# Nanobody substitutions against a YlxR family protein

The target is a YlxR family protein from Micrococcaceae bacteria. The site spans two helical stretches and neighbouring loop and strand residues, mixing charged side chains with hydrophobic ones.

Target sequence: MARTTREGGDGARMKLHQQRTCIGCRTITSKNELLRWVLNEGTPLRAVSLDLQGSAFGRGTWTHGTQKCVRQAVQRKAFARAFRSAVDDSQVVQEFTAYEDQLAARQQSGKHDESGSEI

Starting nanobody sequence: QVQLVESGGGLVQPGGSLRLSCAASGFTFDDYSMIWVRQAPGKGPEWIAYINIFGKTYRDDSTKGRFTISRDNAKNTLYLQMTSLKPEDTALYYCARANPVSGGYAYRGPGTQVTVSS

Modelled complex:
Amino acid sequence: MARTTREGGDGARMKLHQQRTCIGCRTITSKNELLRWVLNEGTPLRAVSLDLQGSAFGRGTWTHGTQKCVRQAVQRKAFARAFRSAVDDSQVVQEFTAYEDQLAARQQSGKHDESGSEI
Amino acid sequence: QVQLVESGGGLVQPGGSLRLSCAASGFTFDDYSMIWVRQAPGKGPEWIAYINIFGKTYRDDSTKGRFTISRDNAKNTLYLQMTSLKPEDTALYYCARANPVSGGYAYRGPGTQVTVSS
Repeated sequence: MARTTREGGDGARMKLHQQRTCIGCRTITSKNELLRWVLNEGTPLRAVSLDLQGSAFGRGTWTHGTQKCVRQAVQRKAFARAFRSAVDDSQVVQEFTAYEDQLAARQQSGKHDESGSEI
Repeated sequence: QVQLVESGGGLVQPGGSLRLSCAASGFTFDDYSMIWVRQAPGKGPEWIAYINIFGKTYRDDSTKGRFTISRDNAKNTLYLQMTSLKPEDTALYYCARANPVSGGYAYRGPGTQVTVSS
């Protein structure tokens, strides 16, 4: 059998092998292509919020990082189904849109790359 | 299977105009925010314009309003209208699909060269 040397070893492939279902379109894909959403434990309305750092504890759910999948998740009440409870998903689309806006600014300035400490 | 192909570059004198096109295939173009990026020799890539799926645009201040991004979803095509071109605009221009998960972009095309020289 021929042995071949590969760059990008098993660590990179294992990251790509972790898969989740996008609750917007219901397709299974790599977790690296999905945004994580969590319930805000501190609000009486159980608000759904974007977990950019992946560090929030508790149940999470995932969407593709596209307006289509985020909007479909809201339109189809997929967050309530994923969290198995009533939730407040009224700000989800606005939060994702604001995040997209910040990405454009961040790439131009580099501001958050260097000053992204938690408060 | 995702494919982006740029065209419309070339040699132009300072003060001139060009319209770049980016033909998209292999994915649902309407569902993705798109960007124009340029890379001059010896420099890193520079985001110059961004358009979301609703047609809202964001642009780099370095172009000072001289460049306009647009999209035609019926034709799966992204555009960059460039005016008042300057020698410092000389670069390889390519389109890419924005990736909010990574905070960067993916699936760039090979690019089209823009050269501004007298």

All structures and binding effects here are computed predictions, so experiments might show something different. Numbering runs sequentially along each chain and follows no antibody scheme.

In the starting model, the binder's Asp31 and Lys56 form salt bridges with target Lys68 and Asp101, respectively, while its third binding loop, CDR3, rests against a largely hydrophobic patch. Each candidate makes substitutions in the best design so far. Residues belong to the binder unless marked as the target's.

Candidate 1. What happens with glycine in place of Asp31, isoleucine in place of Val101 and glutamate in place of Gly104? Prediction: the modelled interaction gets much weaker. Asp31 pairs with target Lys68, Val101 nestles against target Glu33, Leu34 and Leu35, and Gly104 grazes target Gln107. The candidate cannot be placed reliably, so losing the charge pair is only one possible cause.

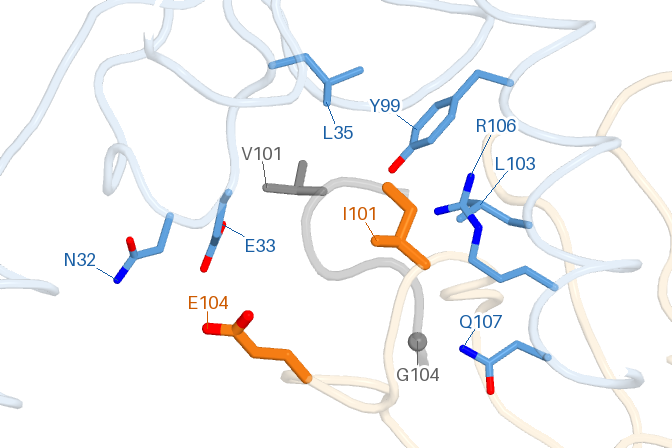
Isoleucine 101 and glutamate 104 near target Glu33, Leu35 and Gln107, with old side chains gray, new ones orange and target residues blue. Here and below, any dashes link polar atoms that lie close in one sampled model; the discussion ignores those that don't recur across predictions.

Candidate 2. What about valine in place of Ile53, leucine in place of Phe54, isoleucine in place of Pro100 and aspartate in place of Ala106? Prediction: together they are expected to help, and all carry forward. The binder shifts, and Ile100 adds target Glu100 to proline's contacts with target Gly65, Phe96 and Tyr99, though a backbone hydrogen bond to that tyrosine goes. Position 53 keeps target Gln67, position 54 loses it, and position 106 stays unengaged. No single substitution can take the credit.

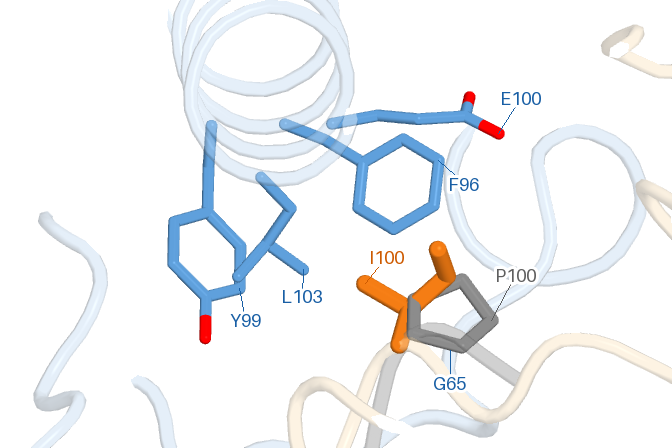
Isoleucine in place of Pro100, beside target Phe96, Tyr99 and Glu100.

Candidate 3. How do histidine in place of Ser33, valine in place of Tyr50, and asparagine in place of both Tyr58 and Ser102 fare? Prediction: they are expected to hurt badly. Ser33 and Tyr50 hydrogen-bond to target Glu100, and Tyr58 to target Asp101. No dependable pose emerges, plausibly because the partners of these acidic residues are disturbed together.

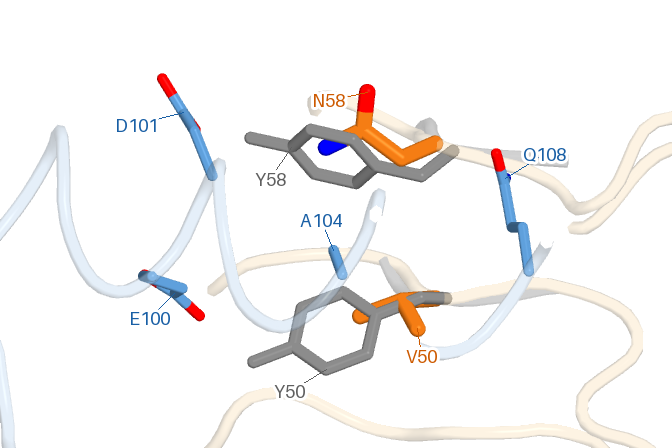
Asparagine 58 and valine 50 near target Glu100, Asp101 and Ala104.

Candidate 4. What follows from phenylalanine in place of Tyr50, asparagine in place of Arg59 and leucine in place of Asp106? Prediction: the modelled interaction weakens sharply. Tyr50 hydrogen-bonds to target Glu100, Arg59 has a backbone hydrogen bond with target Gln108, and Asp106 has no lasting contact. Phenylalanine's missing hydroxyl is a reasonable suspect, but the new arrangement is uncertain.

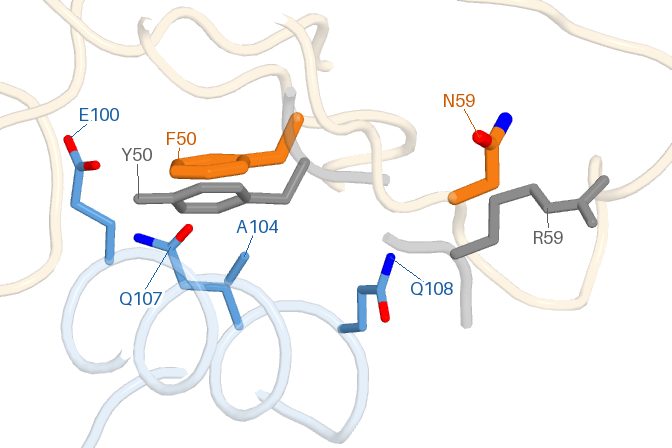
Phenylalanine 50 and asparagine 59 near target Glu100 and Gln108.

Candidate 5. What of methionine in place of Asn52, leucine in place of Val53 and tryptophan in place of Tyr105? Prediction: the set is expected to impair binding greatly. Val53 leans on target Gln67, Asn52 only brushes target Glu100, and Tyr105 has no regular partner. The candidate's position is unresolved, and these modest contacts do not explain the loss.

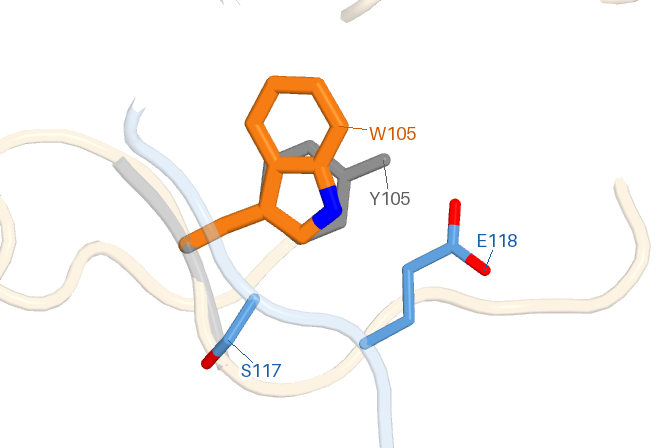
Tryptophan in place of Tyr105, near target Ser117 and Glu118.

Candidate 6. What comes of aspartate in place of Thr28, glycine in place of Ser33, alanine in place of Asn52 and proline in place of Ile100? Prediction: the modelled interaction gets far weaker. In a shifted pose, Asp28 gains a salt bridge to target Lys68 while Asp31 loses its own. Positions 33 and 50 both lose their hydrogen bonds to target Glu100, which may be the greater cost.

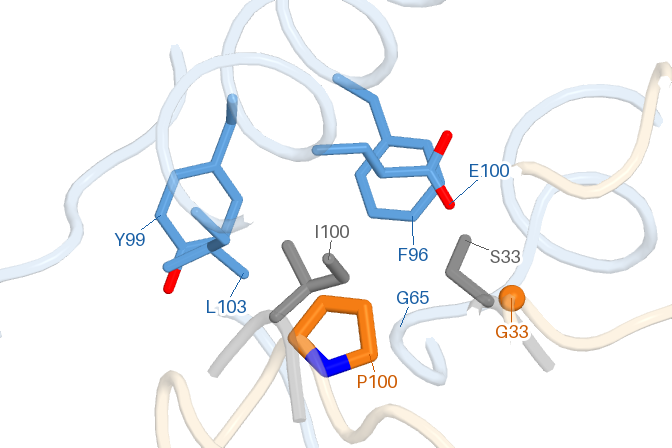
Proline 100 and glycine 33 near target Phe96, Tyr99 and Glu100.

Candidate 7. What does histidine in place of Arg59 do? Prediction: modelled binding is about unchanged, and arginine stays. The backbone hydrogen bond with target Gln108 gives way to a glancing contact, suggesting that this CDR2 bond contributes little.

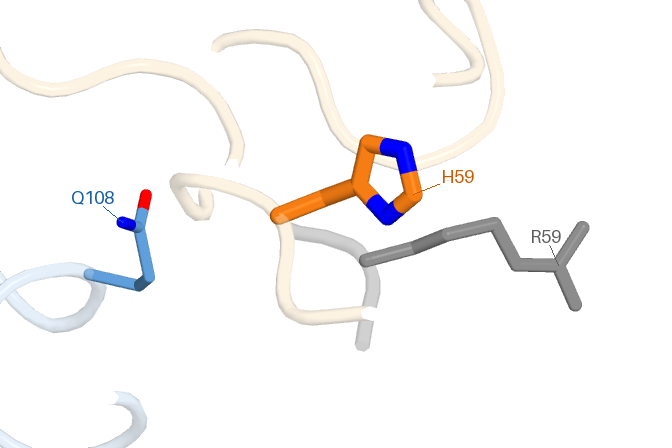
Histidine in place of Arg59, beside target Gln108.

Candidate 8. How does proline in place of Ile100 fare alone? Prediction: it is expected to weaken binding. Proline touches the same target residues and regains the backbone hydrogen bond to target Tyr99, but the binder moves and Tyr50 loses its bond to target Glu100. The rigid ring may hold CDR3 in a shape that suits the rest of the interface less well.

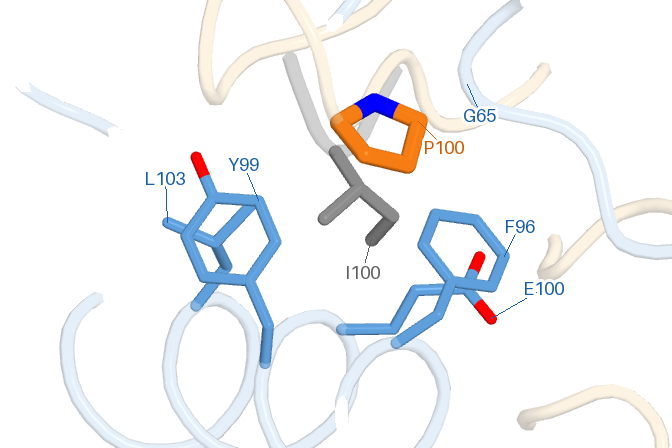
Proline in place of Ile100, beside target Phe96, Tyr99 and Glu100.

Candidate 9. What does tryptophan in place of Tyr58 do? Prediction: the modelled interaction gets stronger, making this the best design so far. Tyrosine's hydrogen bonds with target Asp101 and Gln108 disappear as the pose adjusts, and tryptophan lies across target Asp101, Ala104, Ala105 and Gln108. Small alanines leave a helix face accessible, and covering it with a broader ring probably outweighs the lost bonds.

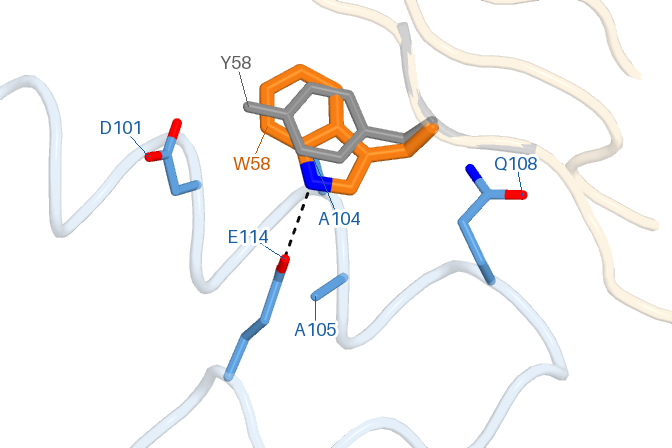
Tryptophan in place of Tyr58, beside target Asp101, Ala104, Ala105 and Gln108.

Candidate 10. What about asparagine in place of Tyr50, phenylalanine in place of Lys56 and lysine in place of Val101? Prediction: they are expected to diminish binding severely. The substitutions remove a hydrogen-bond partner of target Glu100 and the charge partner of target Asp101, and put a charge where valine meets target Leu34 and Leu35. With no trustworthy pose, any could be responsible.

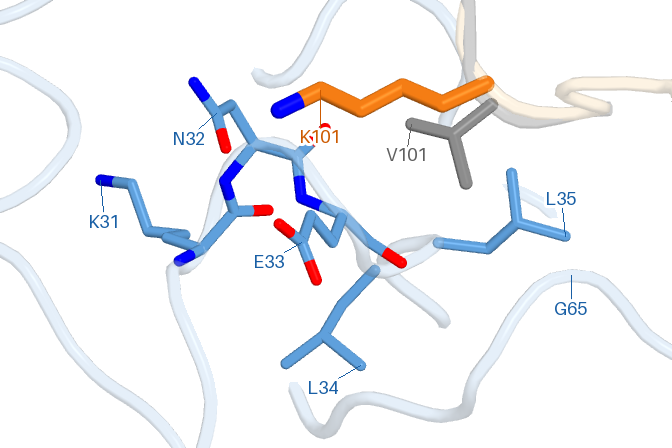
Lysine in place of Val101, near target Glu33, Leu34 and Leu35.

Candidate 11. What happens with glutamate in place of Tyr50, glutamine in place of Trp58, lysine in place of Arg59 and arginine in place of Tyr105? Prediction: the modelled interaction becomes much weaker. Both Tyr50 and Trp58 cover target Ala104, and their rings are now gone. Glutamate might also repel target Glu100, although the new contacts cannot be established.

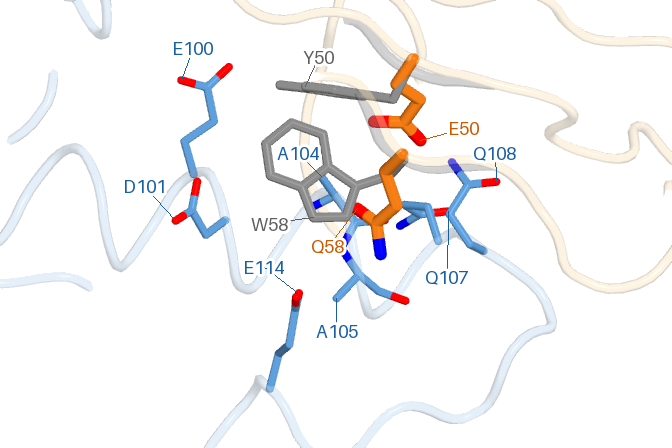
Glutamine 58 and glutamate 50 near target Glu100, Asp101 and Ala104.

Candidate 12. What is the effect of leucine in place of Asp31? Prediction: it is expected to weaken binding greatly. This CDR1 aspartate forms a salt bridge with target Lys68, and with leucine the binder finds no convincing position. Leucine is roughly similar in shape but uncharged, which points to the charge pair as an anchor.

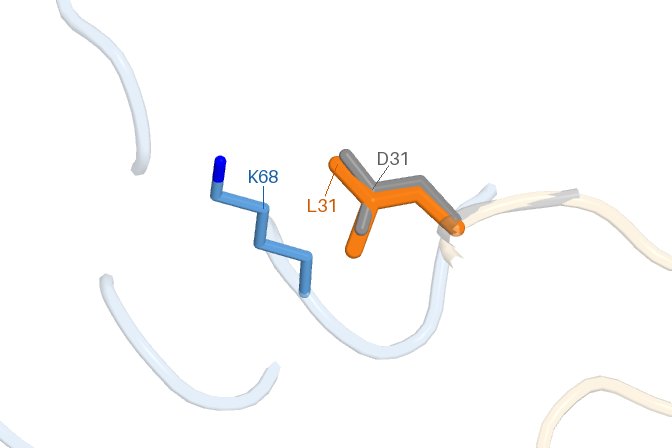
Leucine in place of Asp31, near target Lys68.

Candidate 13. How do threonine in place of Asn52, phenylalanine in place of Leu54 and methionine in place of Ile100 fare? Prediction: they are expected to boost binding, and all are kept. Thr52 settles against target Glu100, which asparagine only skims. Phe54 rests on target Gln67 and Arg71, where leucine just reaches the latter. Met100 keeps isoleucine's contacts, adding target Leu103 and a backbone hydrogen bond to target Tyr99. Closer packing at any of these positions could explain the gain.

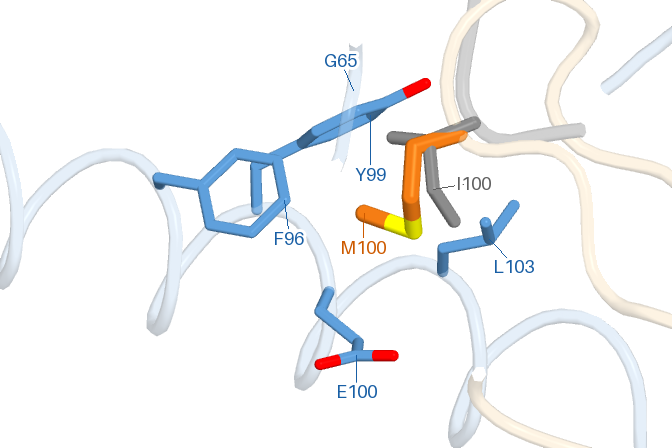
Methionine in place of Ile100, beside target Phe96, Tyr99 and Leu103.

Candidate 14. What of aspartate in place of Ser33, serine in place of Gly103 and valine in place of Tyr105? Prediction: the modelled interaction weakens markedly. Ser33 hydrogen-bonds to target Glu100, which aspartate would probably repel. Gly103 lightly touches target Tyr99, Leu103 and Gln107, where a side chain might not fit. The pose is too uncertain to confirm either idea.

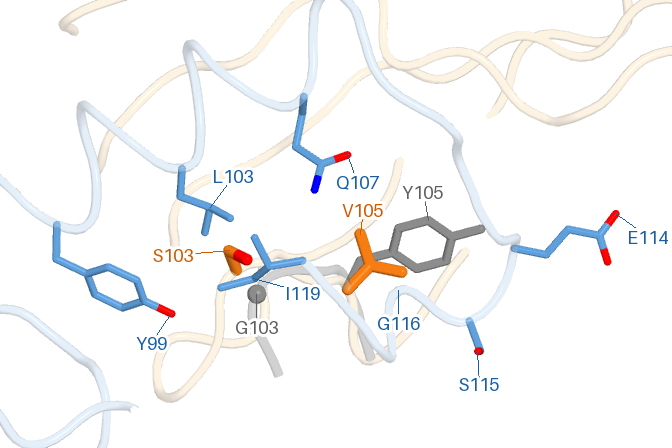
Serine 103 and valine 105 near target Tyr99, Leu103 and Gln107.

Candidate 15. What follows from glycine in place of Ser33, aspartate in place of Met100 and valine in place of Gly104? Prediction: they are expected to hurt severely. No clear pose results. Glycine lacks serine's hydroxyl for target Glu100, and a short, charged aspartate seems poorly suited to methionine's spot against target Phe96, Tyr99 and Leu103.

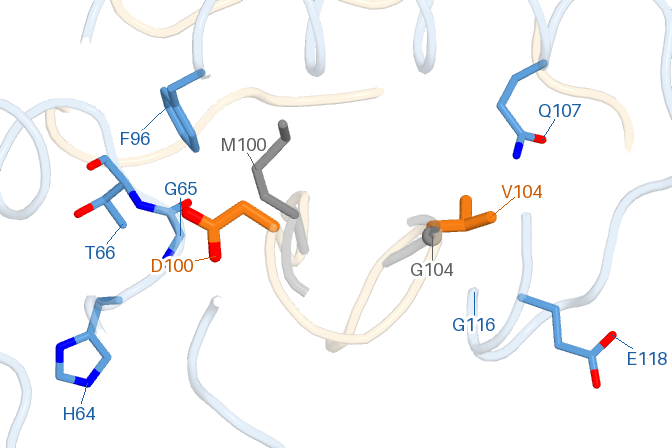
Aspartate 100 and valine 104 near target Gly65, Phe96 and Gln107.

Candidate 16. What about histidine in place of Tyr50, glutamate in place of Val53, arginine in place of Trp58 and lysine in place of Ser102? Prediction: the modelled interaction gets far weaker. Tyr50 and Trp58 cover the helix around target Ala104, and Val53 meets target Gln67. More polar replacements may spoil this packing, though where they sit remains unclear.

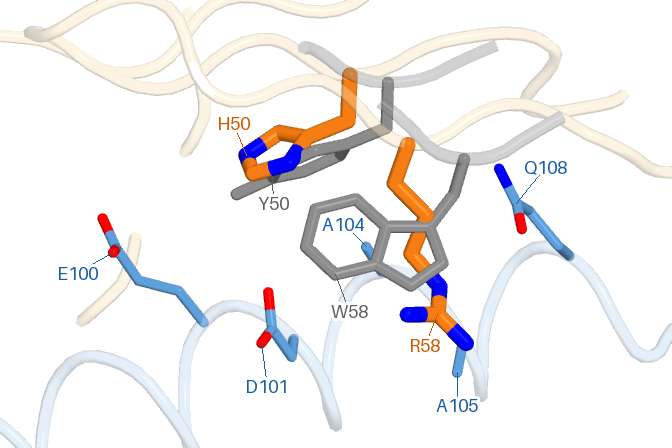
Arginine 58 and histidine 50 near target Glu100, Asp101 and Ala104.

Candidate 17. What comes of glycine in place of Ser33, leucine in place of Phe54, tyrosine in place of Trp58 and valine in place of Met100? Prediction: they are expected to impair binding heavily. Position 33 loses its hydrogen bond to target Glu100, position 54 leaves target Gln67 and Arg71, and position 100 loses its backbone bond to target Tyr99. The binder shifts, perhaps because every replacement is smaller, and Asp31's salt bridge breaks.

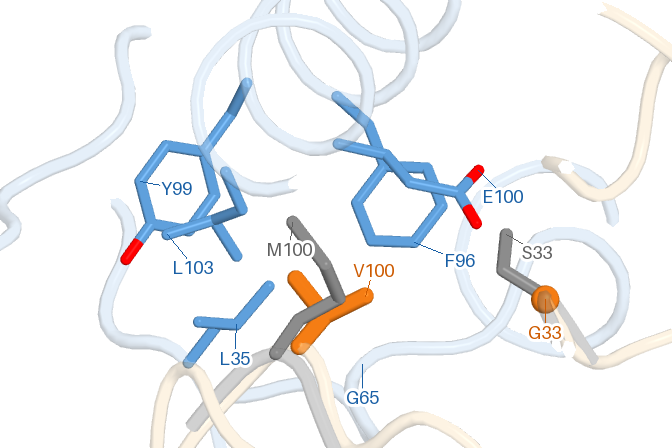
Valine 100 and glycine 33 near target Phe96, Tyr99 and Glu100.

Candidate 18. How do glutamate in place of Asp31, isoleucine in place of Trp58 and leucine in place of Val101 fare? Prediction: the modelled interaction weakens greatly. Glutamate keeps the charge that pairs with target Lys68, yet the candidate has no reliable placement. Its extra length, the missing ring over target Ala104 or added bulk beside target Leu35 could each contribute.

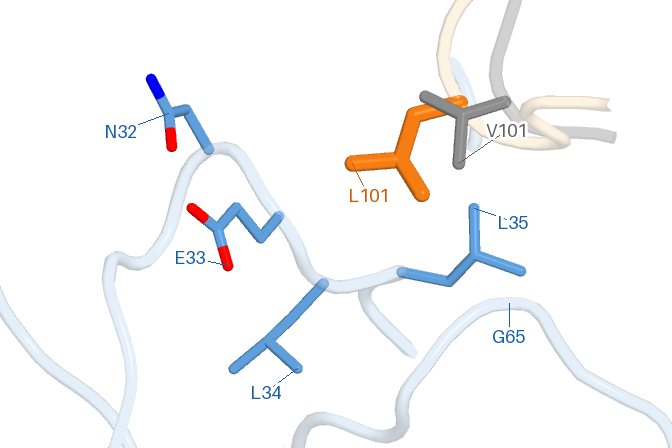
Leucine in place of Val101, near target Glu33, Leu35 and Gly65.

Candidate 19. What happens with serine in place of Thr52, proline in place of Phe54, phenylalanine in place of Trp58 and leucine in place of Val101? Prediction: they are expected to diminish binding sharply. Leu101 keeps valine's contacts, but position 52 leaves target Glu100, position 54 leaves target Gln67 and Arg71, and position 58 leaves target Ala104. The altered pose also lacks Asp31's salt bridge and Met100's backbone bond, so thinner CDR2 packing may have distant effects.

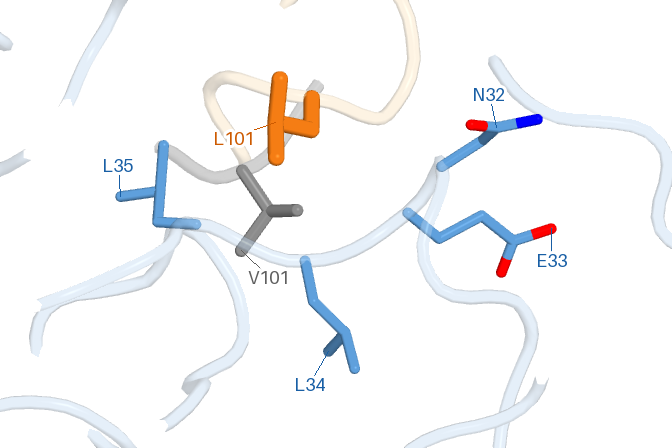
Leucine in place of Val101, beside target Glu33, Leu34 and Leu35.

The best design overall is candidate 13, predicted to bind far more strongly than the start. It carries Thr52, Val53, Trp58, Met100 and Asp106, with the original Phe54 restored.

Final sequence: QVQLVESGGGLVQPGGSLRLSCAASGFTFDDYSMIWVRQAPGKGPEWIAYITVFGKTWRDDSTKGRFTISRDNAKNTLYLQMTSLKPEDTALYYCARANMVSGGYDYRGPGTQVTVSS

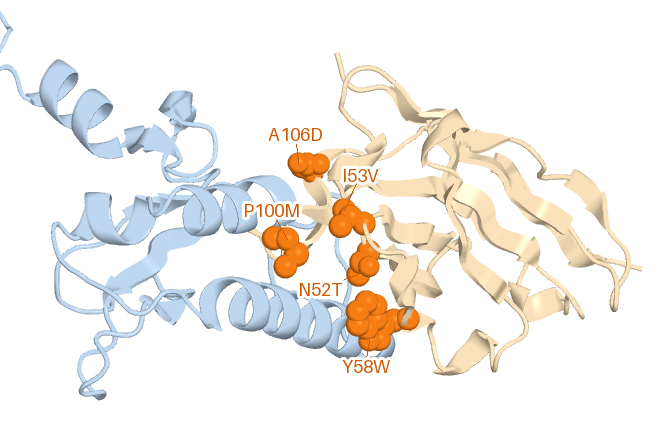
The final complex, with the target pale blue, the binder pale orange and side chains that differ from the start as orange spheres.

What does this target want from a binder? The predictions favor polar anchors combined with broad packing. The clearest anchor is an aspartate at position 31, facing target Lys68. The favored design also offers the hydroxyls of Ser33 and Tyr50 to target Glu100 and the positive charge of Lys56 to target Asp101, although these positions are only ever changed alongside others.

For packing, the predictions favor tryptophan over tyrosine at position 58, across target Ala104 and Ala105, and a hydrophobic side chain such as methionine or isoleucine at position 100, against target Phe96 and Tyr99. With less direct evidence, they support Thr52 at target Glu100, Val53 and Phe54 around target Gln67, and a compact Val101 beside target Leu34 and Leu35. They argue against leucine at 31, proline at 100, and combinations that strip the partners of target Glu100, shrink the CDR2 aromatic rings or put charges at positions 100 and 101.